Interviewer: How does a binder cover exposed hydrophobic side chains when charged groups lie all around them? That is the problem at this site on the CRISPR-associated DNA-binding protein Csm6 from Halobacteria, where leucine and isoleucine sit among glutamates and arginines.

The target sequence is: MQTFISPIGFNTTSVTRSLLEHGIDSEDTVQLIRPATETNDNRATEAVEDVKRLLQEIEPKIVVHTESIPHNDFEDAVMTCSNLLRTADGEVVVSLSGGARDVLLPLTVATMAHEAAITTTLGYSDIDGQVREFGLPSVSTMPSKGALETLRVVADANSSVTLPELSDNLEAVKSTITRHVSSLEDAGYVTSWIKERNKHVSITLSGRLCIAVV

The starting minibinder, 72 residues long, is: MTPTEQFILISLQVADEFREDYGLDVEEFKRELRELARSVARGGLPGDRERARRVYKSLIRYKKREVARMAQ

A model of the two together, with the target as the first chain:
Amino acid sequence: MQTFISPIGFNTTSVTRSLLEHGIDSEDTVQLIRPATETNDNRATEAVEDVKRLLQEIEPKIVVHTESIPHNDFEDAVMTCSNLLRTADGEVVVSLSGGARDVLLPLTVATMAHEAAITTTLGYSDIDGQVREFGLPSVSTMPSKGALETLRVVADANSSVTLPELSDNLEAVKSTITRHVSSLEDAGYVTSWIKERNKHVSITLSGRLCIAVV
Amino acid sequence: MTPTEQFILISLQVADEFREDYGLDVEEFKRELRELARSVARGGLPGDRERARRVYKSLIRYKKREVARMAQ
């Protein structure tokens, strides 16, 4: 069971392509988000009904909800989106495309804050007609001075670096490097995996942003 | 365009994207979807909607299996 969350505008392509690309099932919920004040209510209503008709043709029991957000108050809009994400049941799938920019921007900010709770983030491109899955970064934790130095060395690697290479580069004992990598991975700044008895470490987008913000 | 026609066309786009993004062999799925598109264009037959739905769900399951194997 999954909850799909997407802005909806007058053109429904971003919603329908993202949903059907990801895959839908009978127990799924679709949460369509629109501004609280519509300039053309008839077209907005028609768009919602078009999506419902398509989805219910495929999955007659699929639940489609519409949520209005206070687009003229950015903080309230962000917190409304945050509440939708927090209370969503099952796997949470967010489409960050389509609709009004005053809906899309608050949703994006809330999605970044809830990144750990979101299963999948998608985007539909009007430019090439493709649906892409991507990850949103999170920079909420400042690493210790030592861990930040370790992160910079990981960032300088072309692809990945091993714990022994980190230990040699930083002239630090393995227990110190292990502690740094663990804290960085807990923060989402690196990923690690075992290959041929060595732990390999690579930087994430969040890690690169963490370095840049300093 | 009817919802069933729209669904079949979107499913063909999904199949093409799975081929382009993951290198998956989708030609059998596309062949069935094109047959269904022609059938629906001629007024449709009983069961066309349900067959299209089954082909779509099989396509999604196939993609998930193959992507999972690539991650191993």

Designer: The binder meets the site with helices 1 and 3. Its F7, I10 and Y56 lie against the target's L20 and I58, while charged side chains face the target's R17, E21, E57 and E59. Every structure and effect here comes from computed predictions of the interface, and none is measured.

Interviewer: Each round is compared with the current lead, initially the starting design. Does Q13E+I60L weaken the interaction?

Designer: No, the predicted interaction is essentially unaffected, so the starting design stays. On helix 1, E13 adds a salt bridge to target R17. On helix 3, I60 rests against target G23, whereas L60 only grazes that area. The two changes may offset each other, or both may matter little.

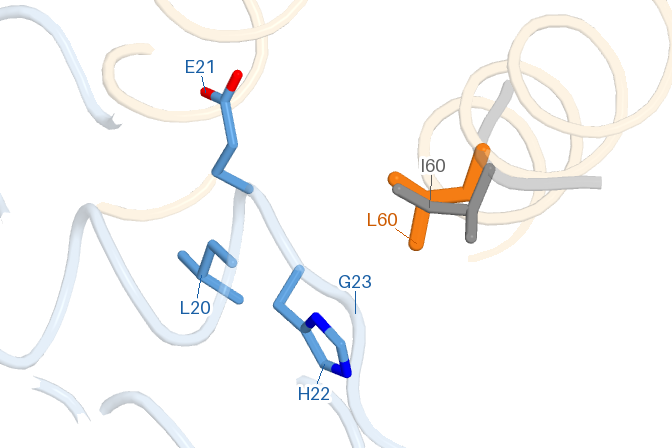
I60L near target L20, E21, H22 and G23, with the old side chain gray, the new one orange and target residues blue. In every panel, a dashed line is a polar contact in that particular model; the text follows the consensus of the predictions, so the two can differ.

Interviewer: Explain briefly how T4Y+I60V changes binding.

Designer: It boosts predicted binding and becomes the current lead. Near the start of helix 1, Y4 trades threonine's hydrogen bond to target E57 for packing against that residue, while V60 still meets target G23. Binder P3, F7 and V14 gain packing too, though binder Q13 and R53 lose contacts. The broad ring may seat this end of the helix better, but neither substitution is tested alone.

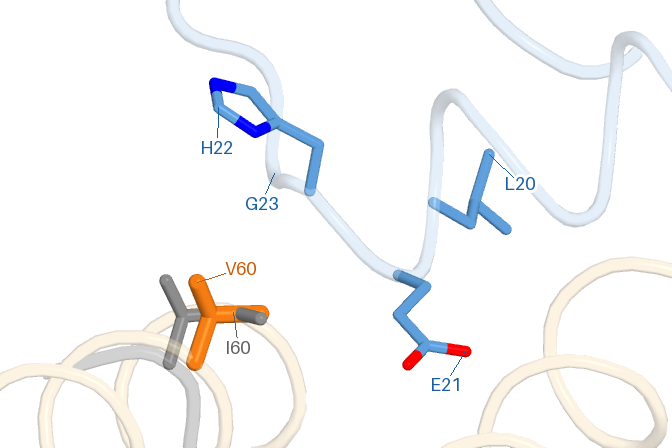
I60V beside target L20, E21, H22 and G23.

Interviewer: Give a verdict on F7H+K57M: tighter, looser or the same?

Designer: The same, by prediction, and the lead stays. On helix 1, H7 keeps phenylalanine's contact with target I58 but loses target E57. On helix 3, M57 lies against target E59, where lysine forms a salt bridge. That charge pair seems dispensable in this combination.

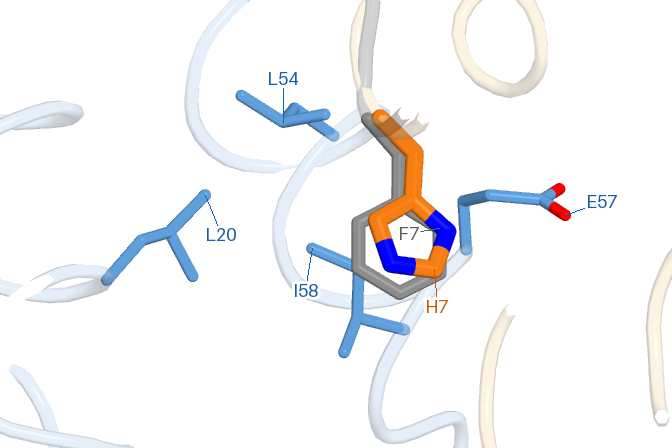
F7H among target L20, L54, E57 and I58.

Interviewer: Tell me plainly whether Y4F+V60A helps or harms.

Designer: It harms predicted binding severely and is dropped. The lead's Y4 and V60 touch target E57 and G23 respectively, and this pair removes a hydroxyl from one and two methyl groups from the other. The variant cannot be placed reliably on the target, so there are no new contacts to explain the loss.

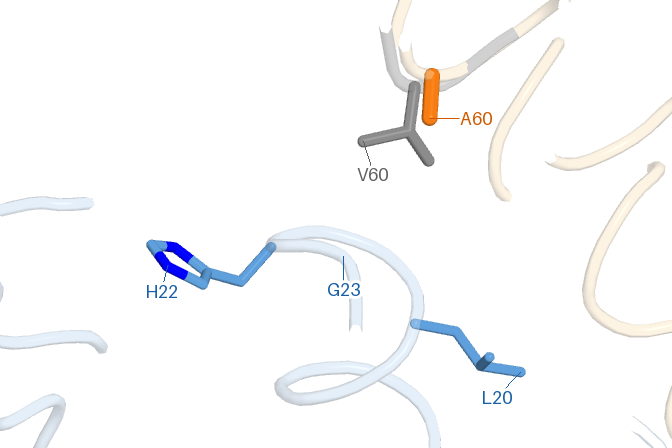
V60A with target L20, H22 and G23.

Interviewer: Does F7L+F18L weaken the interaction?

Designer: Yes, the modelled interaction weakens greatly, and the lead stands. L7 still reaches target I58 but no longer E57. Farther along helix 1, F18 lies against target E21, while the smaller L18 finds no lasting partner. Lost ring packing could be responsible, though this round cannot say at which position.

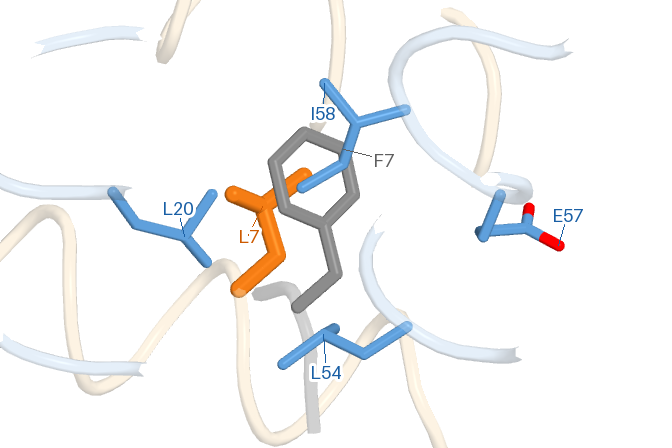
F7L among target L20, L54, E57 and I58.

Interviewer: What does E20N+V60I do?

Designer: It improves predicted binding, and both substitutions carry forward. Binder position 60 returns to isoleucine, still against target G23. On helix 1, E20 only brushes target Q130, and N20 has no stable contact. Binder Q13 regains target R17, but other contacts go, so the contacts explain little. Removing negative charge near an acidic surface may contribute.

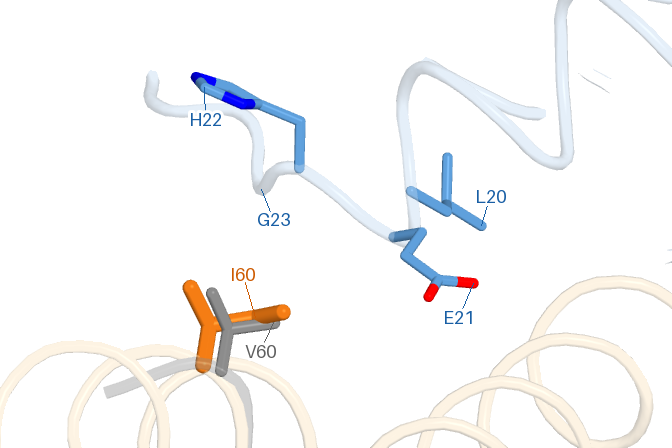
V60I beside target L20, E21, H22 and G23.

Interviewer: Is K57N+K64N tighter, looser or the same?

Designer: Much looser in the prediction, so it is set aside. Binder K57 loses its salt bridge to target E59, which the shorter asparagine scarcely reaches. Binder K64 has only a glancing contact with target H22, and N64 has no steady one. Since methionine is tolerated at binder position 57, reach may matter more than charge there, although K64N could share the blame.

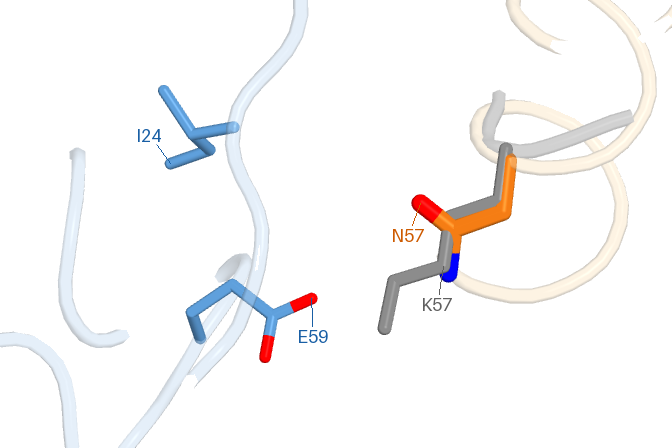
K57N with target I24 and E59.

Interviewer: Does V14Y+E17H help or harm?

Designer: It does great harm to computed binding and is not kept. In the lead, V14 touches target E21, and E17 pairs with target R17 while lying against target E21 and Q130. Neither replacement holds a contact, and the binder sits differently. Tyrosine may be too bulky for valine's place, but the changed pose obscures the cause.

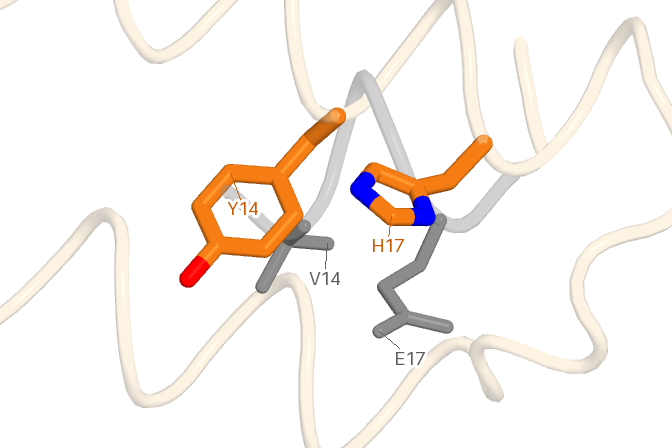
V14Y+E17H, with the old binder laid onto the new pose and no target residue close enough to draw.

Interviewer: Does Q6W+F7I weaken the interaction?

Designer: Yes, it is predicted to weaken, and the lead is unchanged. On helix 1, Q6 rests against target L54, which the much larger tryptophan only skims. I7 keeps target I58 and adds E57. A rigid indole may fit less well than flexible glutamine, though isoleucine's different shape could also count.

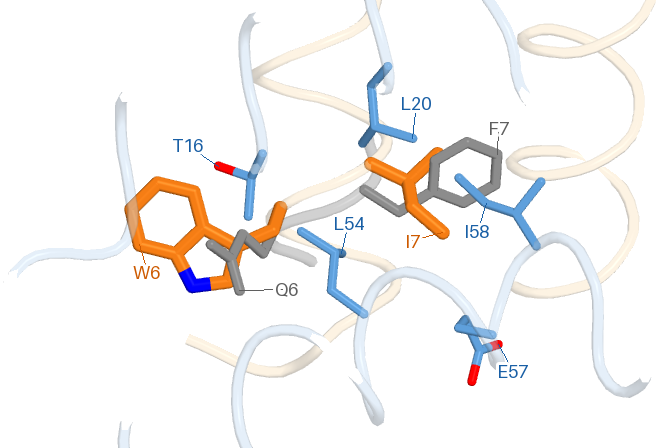
Q6W+F7I near target T16, L20, L54, E57 and I58.

Interviewer: How does I10T+E17L change binding?

Designer: It sharply erodes predicted binding, so the lead holds. T10 still touches target L20, but offers less hydrocarbon surface than isoleucine. L17 gives up the salt bridge to target R17 and most of the packing against target E21 and Q130. It also removes a repulsion from target E21, apparently without enough benefit to rescue this pair.

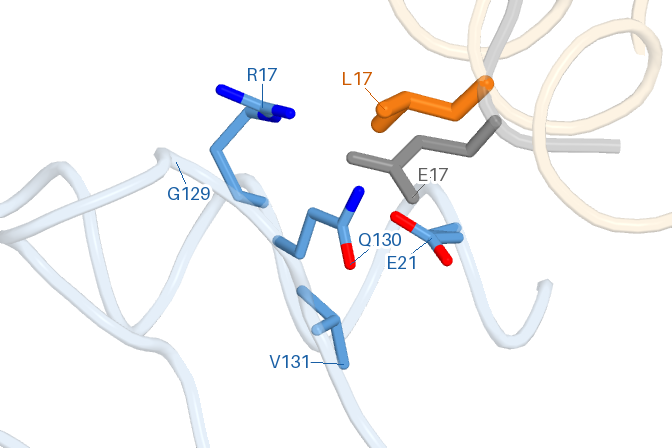
E17L facing target R17, E21, Q130 and V131.

Interviewer: What is the verdict on E17A+D21K?

Designer: Tighter, as modelled, and it becomes the current lead. Binder E17 and D21 both hold negative charge close to target E21. Small, neutral A17 removes one repulsion at the cost of the bridge to target R17. K21 turns the other into a salt bridge and also hydrogen bonds to the backbone of target V131. Better charge matching is the likely reason, with the credit belonging to the pair.

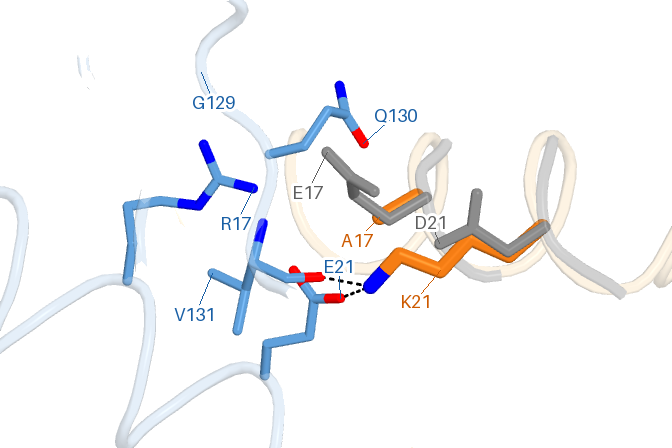
E17A+D21K facing target R17, E21, Q130 and V131.

Interviewer: Plainly, does Y4L+F7L help or harm?

Designer: Neither, really, in the prediction, and the lead stays. L4 largely loses tyrosine's contact with target E57, while L7 covers target E57 and I58 as phenylalanine does. Neither ring seems essential here. That casts suspicion on F18L in the earlier F7L+F18L pair, although the surrounding sequence differs.

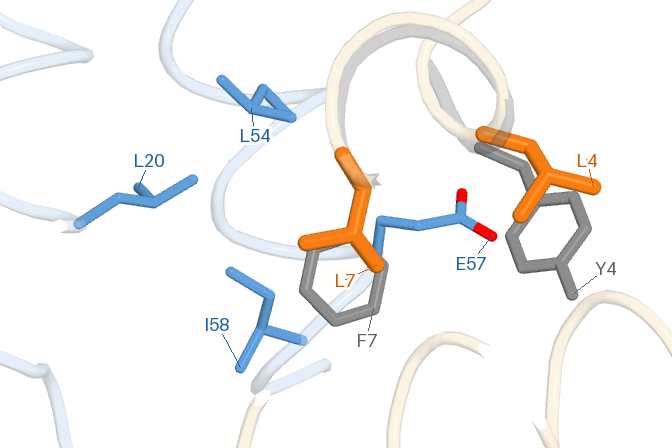
Y4L+F7L near target L20, L54, E57 and I58.

Interviewer: Does F7V+K21L weaken the interaction?

Designer: No, computed binding is about the same, and the lead is retained. V7 keeps the contacts with target E57 and I58. L21 loses lysine's salt bridge to target E21 and its hydrogen bond to target V131. This suggests that the gain from E17A+D21K owes more to relieving repulsion than to those new bonds.

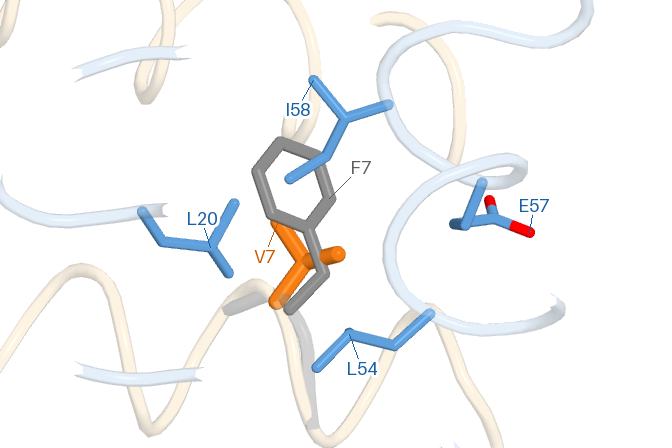
F7V among target L20, L54, E57 and I58.

Interviewer: Briefly, how does F18Y+Y56R change binding?

Designer: It erodes predicted binding badly and is dropped. On helix 3, Y56 lies against target L20 and I58 and hydrogen bonds to the L20 backbone. R56 keeps target I58, bonds to the backbone of target I24 and pairs with target E59, but leaves L20. Y18 exchanges packing against target E21 for a bond to its backbone. The new polar contacts seem a poor replacement for the lost ring contacts.

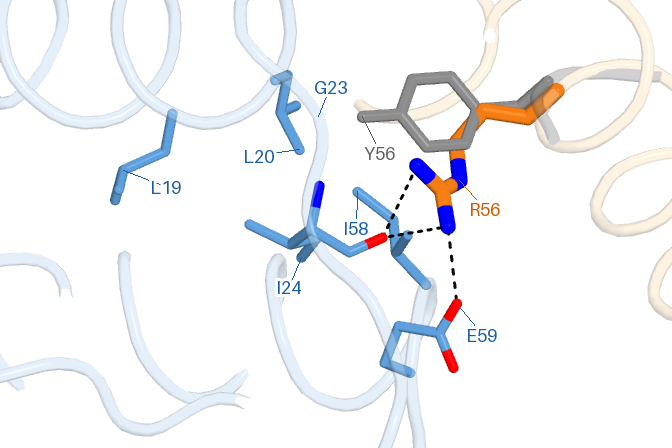
Y56R amid target L19, L20, G23, I24, I58 and E59.

Interviewer: Tighter, looser or the same for P3I+Y56F?

Designer: Looser, by prediction, so it is not carried forward. F56 preserves the packing against target L20 and I58, but has no hydroxyl to bond to the L20 backbone. At the tip of helix 1, P3 touches target R53, and I3 extends that to target D50 and L54. The missing hydrogen bond is a plausible cause, though replacing proline may also shift the helix.

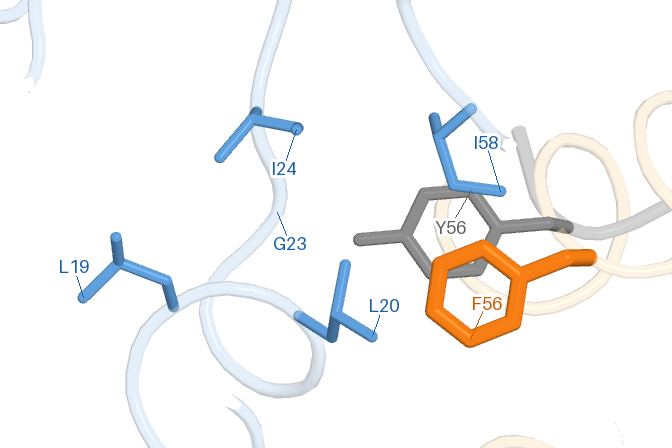
Y56F amid target L19, L20, G23, I24 and I58.

Interviewer: Does F7R+V14M help or harm?

Designer: It harms modelled binding, and the lead remains. R7 keeps phenylalanine's partners and adds a salt bridge and a backbone hydrogen bond to target E57. M14 touches target L20 and E21, as valine does. These contacts alone do not explain the decline. Burying a charge beside target I58 may be costly, or methionine may crowd its site.

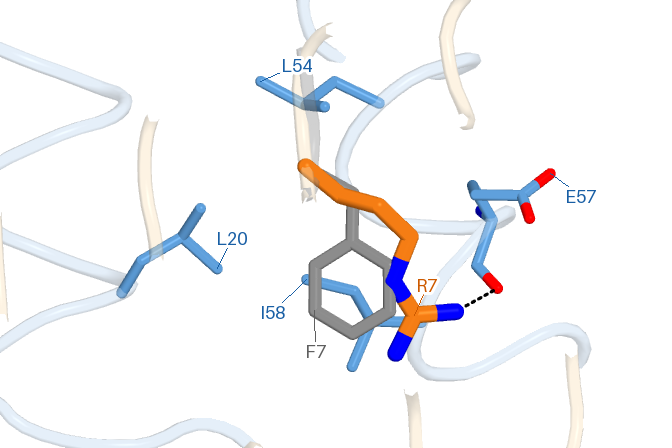
F7R among target L20, L54, E57 and I58.

Interviewer: Does I10Q+Q13E weaken the interaction?

Designer: No, expected binding is essentially unchanged, as is the lead. Q10 keeps isoleucine's contact with target L20, reaches target R17 and hydrogen bonds to target T16. E13 again adds a salt bridge to target R17 with no net gain for the pair, perhaps because these polar groups must shed water to meet.

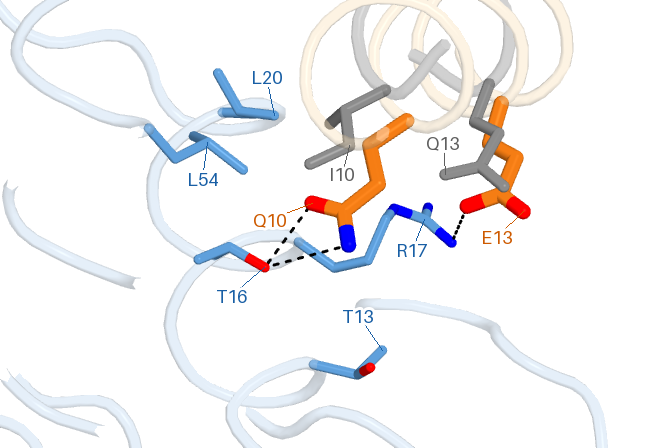
I10Q+Q13E near target T13, T16, R17, L20 and L54.

Interviewer: Which variant ranks highest overall?

Designer: The one carrying T4Y+E17A+E20N+D21K, with position 60 back at its starting isoleucine. It is predicted to bind far better than the start, and its interface is modelled with confidence.

Its sequence is: MTPYEQFILISLQVADAFRNKYGLDVEEFKRELRELARSVARGGLPGDRERARRVYKSLIRYKKREVARMAQ

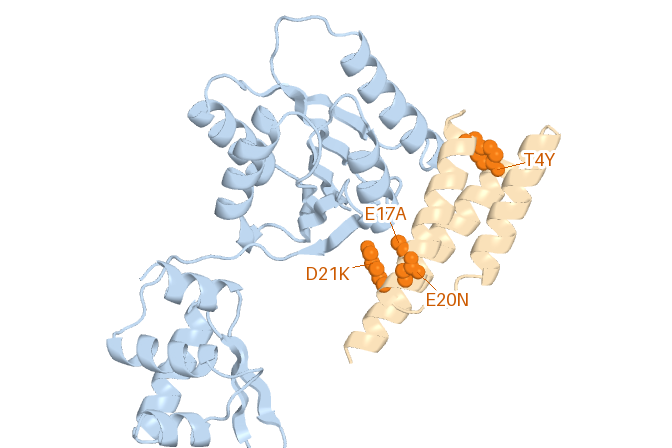
The whole final complex, with the target pale blue, the binder pale orange and side chains that differ from the start as orange spheres.

Interviewer: What does this target want from a binder?

Designer: The substitutions come in pairs, so the preference at any one position is an inference. The predictions favor covering target L20 and I58 with binder positions 7, 10, 14 and 56. Tyrosine suits 56, supplying both a ring and a hydrogen bond to the target backbone. Position 7 accepts phenylalanine, leucine, valine or histidine, position 10 accepts isoleucine or glutamine, and position 14 does best with compact valine.

Around that core, they favor binder F18 against target E21, Q6 against target L54, a long side chain at 57 reaching target E59, and I60 against target G23. Tyrosine or leucine serves at binder position 4. Near target E21, they favor shedding the binder's acids, with alanine at 17, asparagine at 20 and lysine or leucine at 21.

They disfavor variants with bulkier residues at binder positions 6 or 14, arginine at 7, asparagine at 57, or replacements for F18 or Y56. An added salt bridge is no assurance of better predicted binding here, and the favored designs keep their packing while holding negative charge away from target E21.